# Designing a nanobody against the antitoxin EndoAI

The target was the CopG family transcriptional regulator / antitoxin EndoAI from Bacillota.

Target sequence: MVTLEQKLQQEVIGSCEIAEKEYGCNMTRFLETINRFGIVRTAQEIFRKGRTSDCFNKLVEARVLELTMEATIVKAQYAELFTDEEVNYCYDLLCEKGYY

Starting nanobody, numbered sequentially along the chain: QVQLVESGGGLVQAGGSLRLACIASGRTDSIKAMAWFRQAPGKEREFVAAIWLSDGRTYYGESVKGRFTISRDNAKNTVYLQMNRLKPEDTAVYFCAAQNLDIAIVRYPRVYQFWGQGTQVTVSS

Computed backbone of the complex, before any changes:
Amino acid sequence: MVTLEQKLQQEVIGSCEIAEKEYGCNMTRFLETINRFGIVRTAQEIFRKGRTSDCFNKLVEARVLELTMEATIVKAQYAELFTDEEVNYCYDLLCEKGYY
Amino acid sequence: QVQLVESGGGLVQAGGSLRLACIASGRTDSIKAMAWFRQAPGKEREFVAAIWLSDGRTYYGESVKGRFTISRDNAKNTVYLQMNRLKPEDTAVYFCAAQNLDIAIVRYPRVYQFWGQGTQVTVSS
């Protein structure tokens, strides 16, 4: 059975692959970190440091923010994996960039 | 577009009960979550309760947990707020809200795109 964390991880990895192929993103380090520590730990470290996921600004410019980790994490199906504060960090950022 | 209409507000003595209803119309099949917020004079809007329409998960503000119950009737596009053991501090305008964005958080007003006009609840001592 695929866990909820594994489902999120698969979706984010799939989006990263599209970002690499279609938008020239370098996702190598991000994907390696996800492979080693899992998507939840990886995301929480990014939140703690006040950063964005790799290639975020390029994906903003290309108007394909749905490919970002941040836009994936805010989906309601993943709610139990993160605190409200962590989700709101992503949501605020997406609103600032006009995604929402 | 979604329209929300609240009903059931009024004056009640402390210790009493009220049941609020929120009827949604328009493109209701797009609604993912519905919530109640309240605002007392001079205070910030406060989260009361929310329900995800897909699976019925519920969330409550700490001040109302154990006293209020949110429920839904999907056939009528209606959510209810059963308010028991009411206190004077529950006095506020109660607003129904809905989101169609499938956002994981439910407690923040800014995740809701549609709002009703509000219904007054007054609890006398």
């Amino acid at each position: 059975m695929v866990t909820l964390e594994q489902k999120l991880q698969q979706e984010v990895i799939g989006s990263c692959e599209i970002a690499e192929k279609e938008y020239g993103c370098n996702m190598t380090r991000f994907l390696e970190t996800i492979n080693r520590f899992g998507i939840v730990r990886t995301a929480q470290e990014i939140f703690r440091k006040g950063r964005t996921s790799d290639c975020f600004n390029k994906l903003v410019e290309a108007r394909v923010l749905e490919l970002t980790m941040e836009a994936t994490i805010v989906k309601a199906q993943y709610a139990e994996l993160f605190t409200d504060e962590e989700v709101n960090y992503c949501y605020d950022l997406l609103c600032e960039k006009g995604y929402y | 577009q979604v329209q929300l209409v609240e009903s059931g507000g009024g004056l009640v003595q402390a210790g009493g009960s009220l049941r609020l209803a929120c009827i949604a119309s328009g493109r209701t099949d797009s609604i993912k979550a519905m919530a109640w917020f309240r605002q007392a004079p001079g205070k910030e809007r406060e989260f009361v309760a929310a329900i995800w329409l897909s699976d019925g998960r519920t969330y409550y503000g700490e001040s109302v947990k154990g006293r209020f119950t949110i429920s839904r009737d999907n056939a009528k596009n209606t959510v209810y707020l059963q308010m028991n053991r009411l206190k004077p501090e529950d006095t506020a305008v109660y607003f129904c809200a809905a989101q169609n964005l499938d956002i994981a958080i439910v407690r923040y007003p800014r995740v809701y795109q549609f709002w009703g006009q509000g219904t007054q609840v007054t609890v006398s001592s």

All structures and binding outcomes were computed rather than measured, and they may be mistaken.

## Along the CDR3 loop

The first candidate swapped L to F at position 101 of the binder, in CDR3, and ranked about level with the starting design. The starting design had no reliably predicted placement on the target. In the candidate, F101 lay against target Y100, but this aromatic pairing brought no evident benefit, and the starting design remained the incumbent.

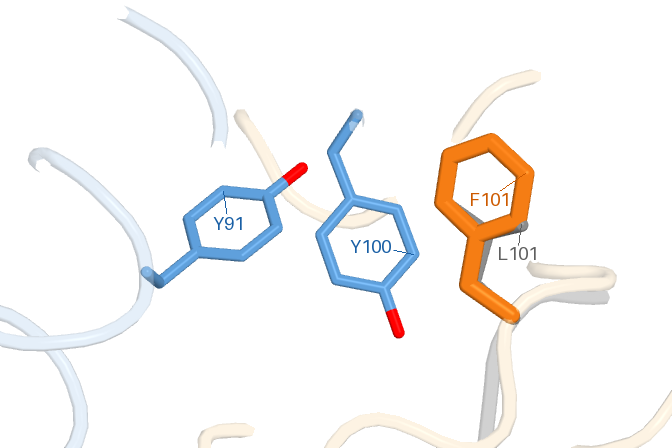
L to F at position 101 beside target Y91 and Y100, with the old side chain in gray, the new one in orange and target residues in blue. The close-ups each come from a single predicted structure, whose polar contacts are dashed; the text counts only contacts that most of the models share.

Swapping D to E at position 102 gave a candidate that scored below the incumbent. The swap kept the negative charge and lengthened the side chain by a methylene group. Neither version could be placed with confidence, so no contacts explained the decline.

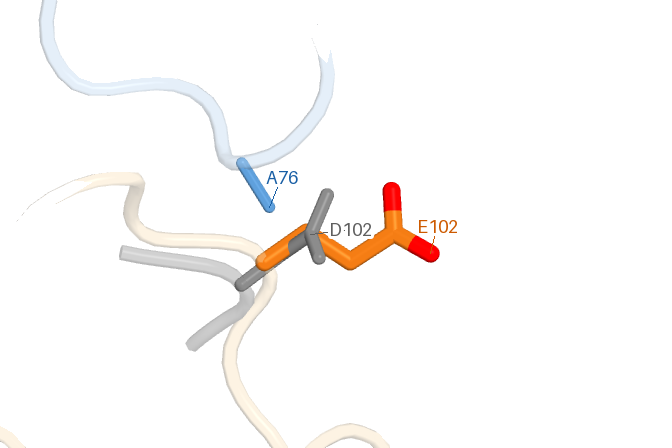
D to E at position 102, shown with target A76.

The next candidate combined Y to F at position 108 with V to I at position 111, and it ranked worse. One swap removed a hydroxyl and the other enlarged a branched hydrocarbon side chain. The binding geometry stayed uncertain, and the two effects could not be separated.

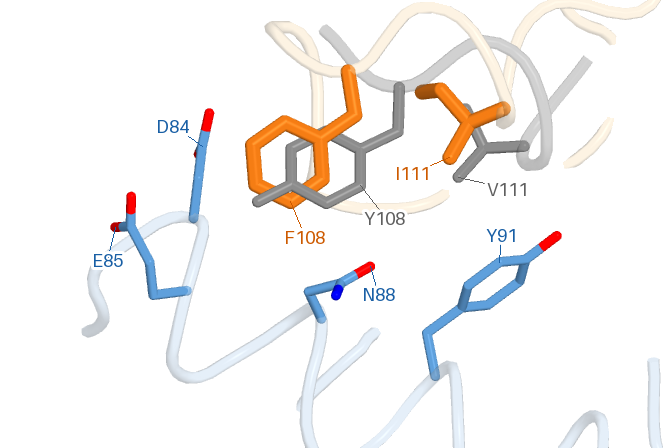
Y to F at position 108 and V to I at position 111, with target D84, E85, N88 and Y91.

With A to W at position 104 and R to I at position 110, predicted affinity decreased. The loop gained a bulky ring and lost a positive charge, but the more hydrophobic sequence still found no settled place on the target.

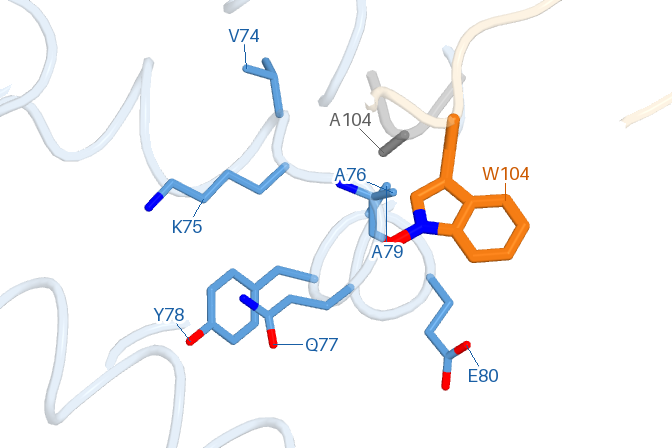
A to W at position 104, with the target stretch from V74 to E80.

A swap of I to K at position 103 scored below the incumbent. It put a flexible, charged side chain where a hydrophobic one had been. Without a dependable model of either complex, the loss could not be traced to a particular contact.

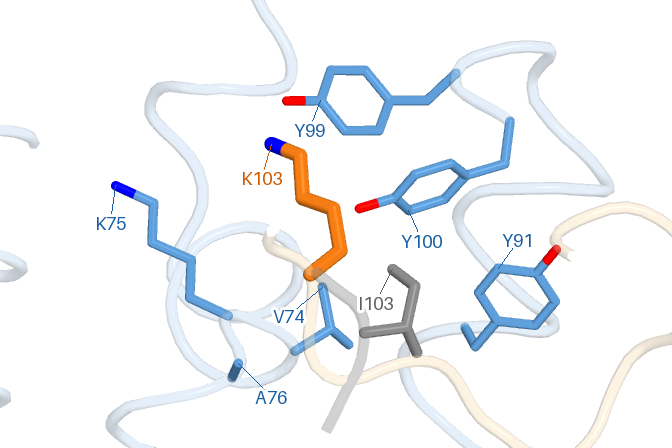
I to K at position 103, with target residues including V74, Y91 and Y100.

Pairing L to P at position 101 with I to G at position 105 made the design rank worse. Proline restricts the backbone and glycine loosens it, so the loop's preferred shape may have changed. The complex was again too uncertain to confirm this, and the starting sequence was kept.

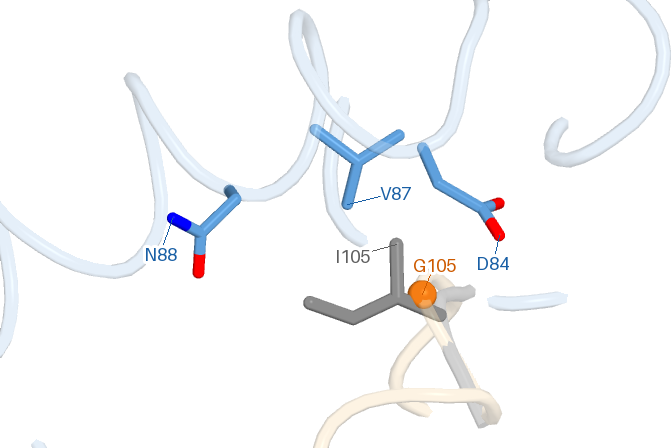
I to G at position 105, with target D84, V87 and N88.

When R was swapped to K at position 110, predicted affinity increased, and this candidate became the incumbent. The nanobody now had a well-defined placement. Its K110 formed a salt bridge with target D92, a hydrogen bond to target N88 and a backbone hydrogen bond to target Y91, all on a helical part of the surface. A positive side chain suits the acidic D92, but arginine is positive too, so charge alone could not explain the gain. Lysine's smaller end group may have fitted this site more easily.

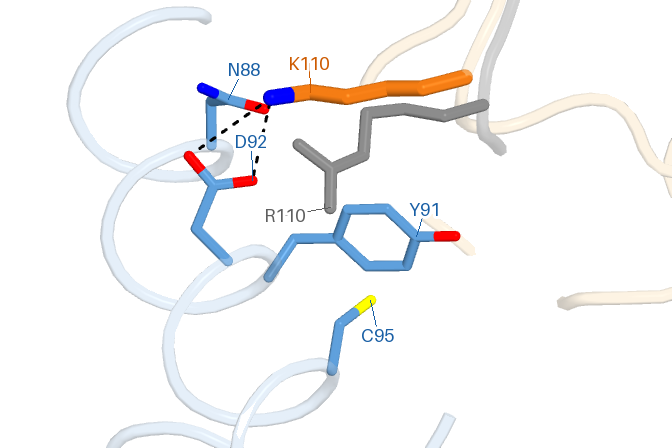
R to K at position 110, with target N88, Y91, D92 and C95.

## The middle of CDR3 and its neighbours

A candidate with A to L at position 104 ranked far worse than the new incumbent. Binder A104 had rested against target A79 and V87 while its backbone hydrogen-bonded to that of target V74. With leucine, the complex was no longer reliably predicted. Such a close approach of two backbones probably left too little room for the larger side chain.

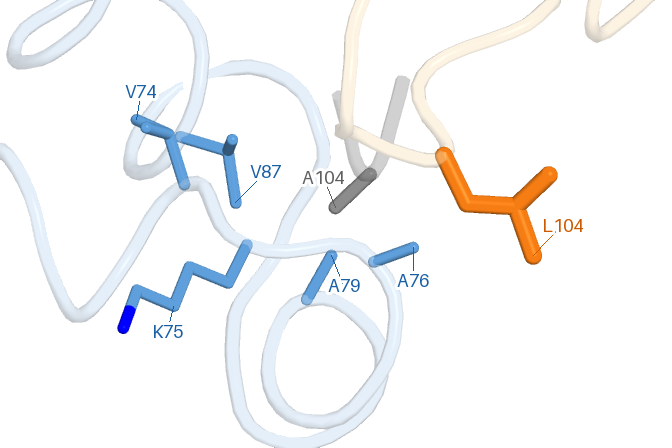
A to L at position 104, with target V74, K75, A76, A79 and V87.

Together, I to V at position 105 and K to E at position 110 scored below the incumbent. Binder I105 had contacted target D84, V87 and N88, and binder K110 had paired with target D92. The candidate lost its defined placement. Repulsion between the new glutamate and D92 was a plausible cause, although the shorter side chain at 105 could have contributed.

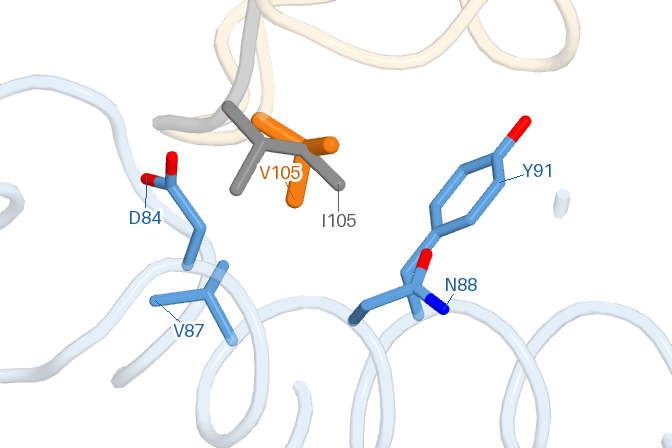
I to V at position 105, with target D84, V87, N88 and Y91.

Swapping L to F at position 101 and D to F at position 102 decreased predicted affinity. In the incumbent, L101 touched target Y100, and D102 made a main-chain hydrogen bond with the backbone of target A76. The candidate, with its adjacent phenylalanines, could not be positioned reliably. A backbone bond needs no particular side chain, so the contacts did not directly explain the loss.

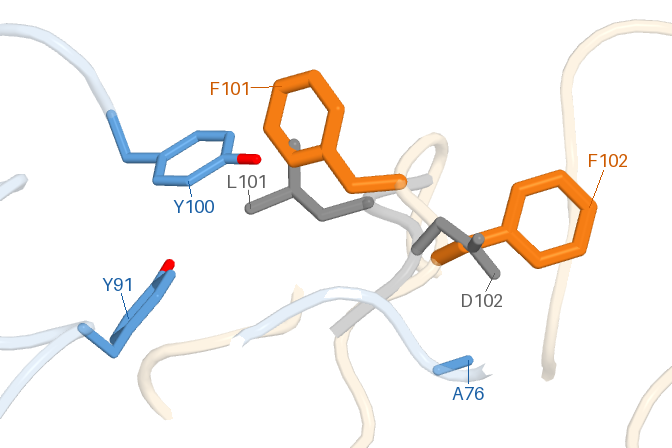
L to F at position 101 and D to F at position 102, with target A76, Y91 and Y100.

On its own, I to G at position 105 left the ranking essentially unchanged, and the incumbent was retained. Glycine only grazed target D84, V87 and N88, against which isoleucine had been seated, and binder K110 lost its hydrogen bond to N88. Meanwhile, binder Y108 settled against target Y91 and D92 and hydrogen-bonded to the latter. These gains and losses may have roughly cancelled.

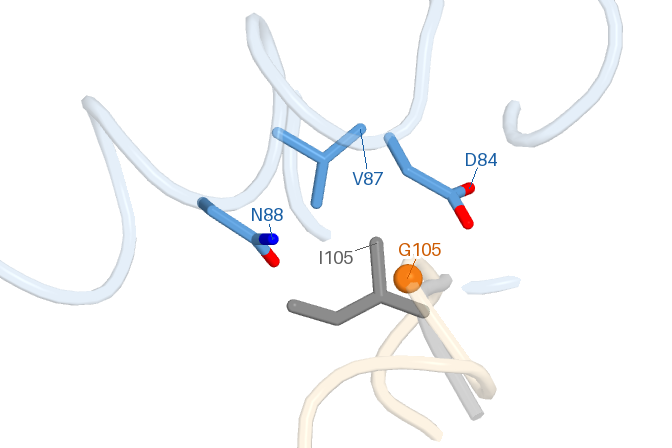
I to G at position 105, beside target D84, V87 and N88.

The swap of L to F at position 101, now made alone in the K110 background, scored above the incumbent and was carried forward. Both side chains contacted target Y100, but phenylalanine may have offered the tyrosine ring a broader, flatter partner. Elsewhere, binder I105 gained contact with target Y91, and binder A104 lost contact with target V87. The same swap had been neutral in the starting design, which suggested that its benefit depended on K110 helping to seat the loop. The result also pointed to F102 as the liability in the earlier pair of phenylalanines.

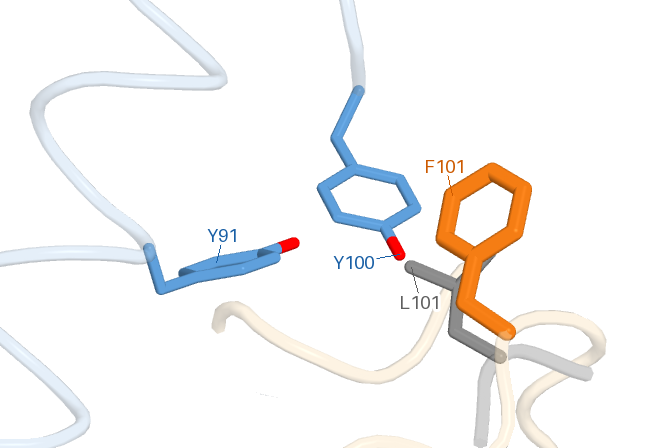
L to F at position 101, with target Y91 and Y100.

A candidate carrying A to G at position 104 and I to T at position 105 ranked better and replaced the incumbent. Binder G104 kept the backbone hydrogen bond with target V74 but gave up alanine's contact with target A79. Binder T105 stayed against target D84, V87 and N88, no longer reached Y91, and added a hydrogen bond to N88. Threonine is branched like isoleucine but carries a hydroxyl, which may suit this partly polar patch.

Binder Y108 also came to lie against target Y91 and D92, with a hydrogen bond to D92, while binder K110 lost its bond to target N88. The same rearrangement had accompanied glycine at 105, so it may have followed from removing isoleucine's bulk. Neither swap was tested alone, and the credit belonged to the pair.

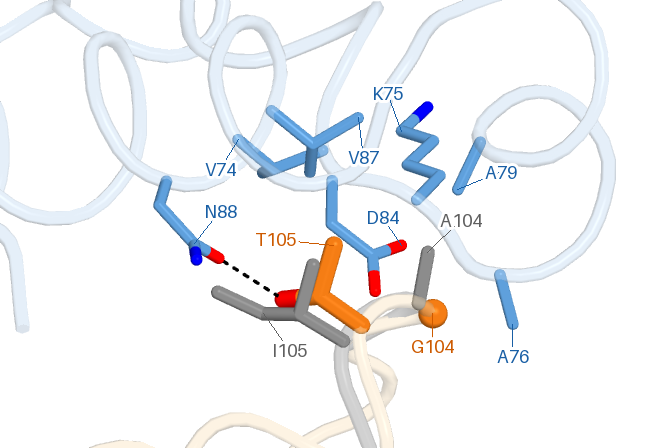
A to G at position 104 and I to T at position 105, with target residues including V74, A79, D84, V87 and N88.

## The target surface from V74 to Y100

With D to W at position 102 and K to D at position 110, predicted affinity decreased sharply. In the incumbent, D102 bonded to the backbone of target A76, while K110 lay against target Y91, made a backbone hydrogen bond to it and formed the salt bridge with target D92. No trustworthy arrangement emerged for the candidate. An acid facing D92 and a large ring at 102 each echoed an earlier loss, and either or both could have been responsible.

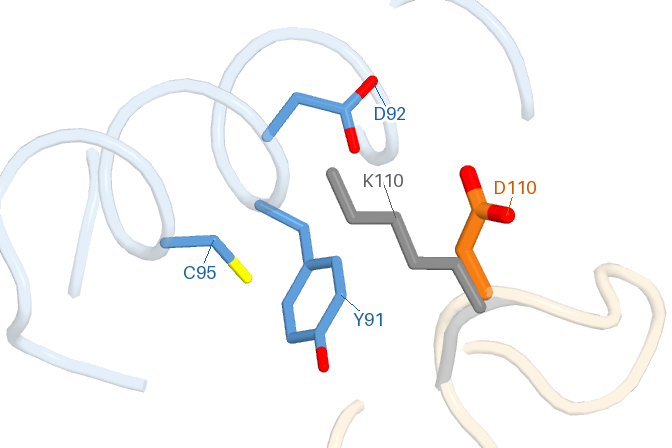
K to D at position 110, with the variant laid onto the earlier design's pose beside target Y91, D92 and C95.

Swapping G to I at position 104 produced a candidate that scored far below the incumbent. Glycine had engaged target V74 through its backbone alone, and with isoleucine the binder's placement became uncertain. As with leucine, the likely cause was crowding at a position where only alanine and glycine had been accommodated.

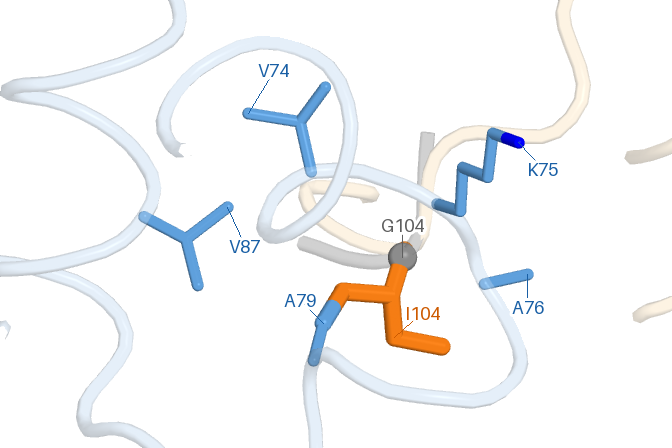
G to I at position 104, with target V74, K75, A76, A79 and V87.

The combination of F to L at position 101 and T to R at position 105 ranked far worse. It removed both the ring that met target Y100 and the hydroxyl that bonded to target N88, and the model no longer settled on a binding geometry. Leucine at 101 had been compatible with a defined complex before, so arginine may have been too long for the site at 105, despite the nearby acidic target D84. No candidate isolated that effect.

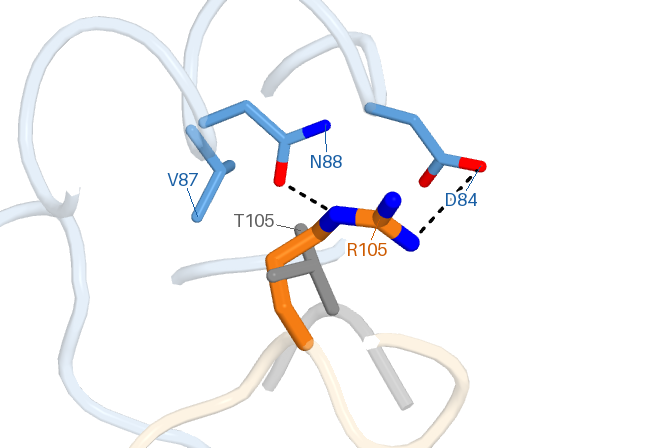
T to R at position 105, with target D84, V87 and N88.

Swapping N to S at position 100 and Y to R at position 108 increased predicted affinity, and both swaps were kept. Binder position 100 made no consistent contact with the target as either residue. Binder Y108 had lain against target N88, Y91 and D92, with a hydrogen bond to D92. R108 stayed against N88, hydrogen-bonded to it and formed a salt bridge with D92, while binder K110 gained contact with target C95. The added positive partner for D92 offered the most visible explanation, but an effect of serine on loop shape could not be excluded.

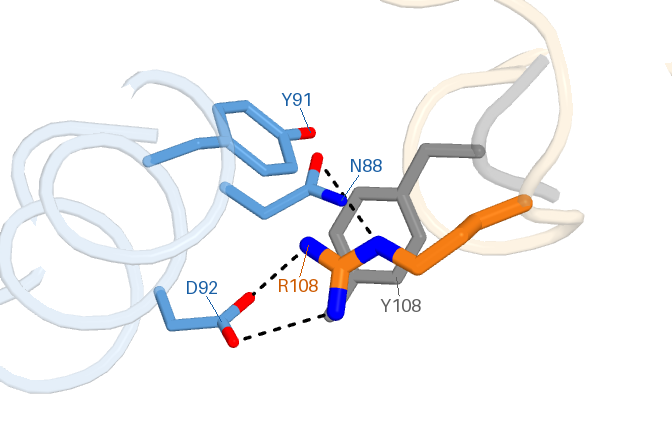
Y to R at position 108, with target N88, Y91 and D92.

## The whole interface

That candidate was the best overall and ranked far better than the starting design. It carried S100, F101, G104, T105, R108 and K110, all in CDR3, and its interface was predicted with confidence.

Final sequence: QVQLVESGGGLVQAGGSLRLACIASGRTDSIKAMAWFRQAPGKEREFVAAIWLSDGRTYYGESVKGRFTISRDNAKNTVYLQMNRLKPEDTAVYFCAAQSFDIGTVRRPKVYQFWGQGTQVTVSS

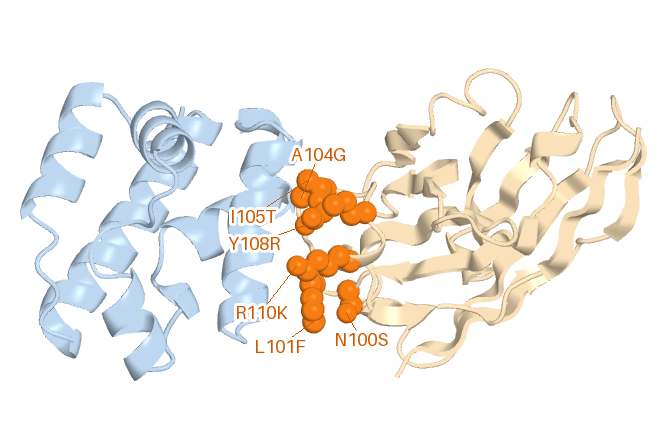
The whole final complex, with the target in pale blue, the binder in pale orange and the side chains that differ from the start as orange spheres.

The predictions favored positive side chains facing target D92. Lysine at binder position 110 had the clearest support, since it outranked arginine as a single swap. Arginine at 108, introduced alongside serine at 100, also paired with D92. Nearby, the favored design placed a compact hydrogen-bonding residue, threonine at 105, against target D84, V87 and N88.

The predictions also favored hydrophobic side chains against the target's tyrosines. Binder F101 met target Y100, binder I103 contacted target V74, Y91 and Y100, and binder V111 rested on target Y91. The backbones of binder D102 and G104 bonded to those of target A76 and V74, respectively, and W52 in CDR2 also lay against A76.

The clearest thing to avoid was bulk at position 104, where the predictions favored glycine or alanine. Lysine at 103 and glutamate at 102 also ranked worse, though only in the starting background. Acids at 110, aromatic rings at 102 and arginine at 105 appeared unfavorable, on the weaker evidence of paired swaps. Overall, the predictions favored a loop with positive charge toward target D92, an aromatic ring toward target Y100, and a very small residue where its backbone met target V74.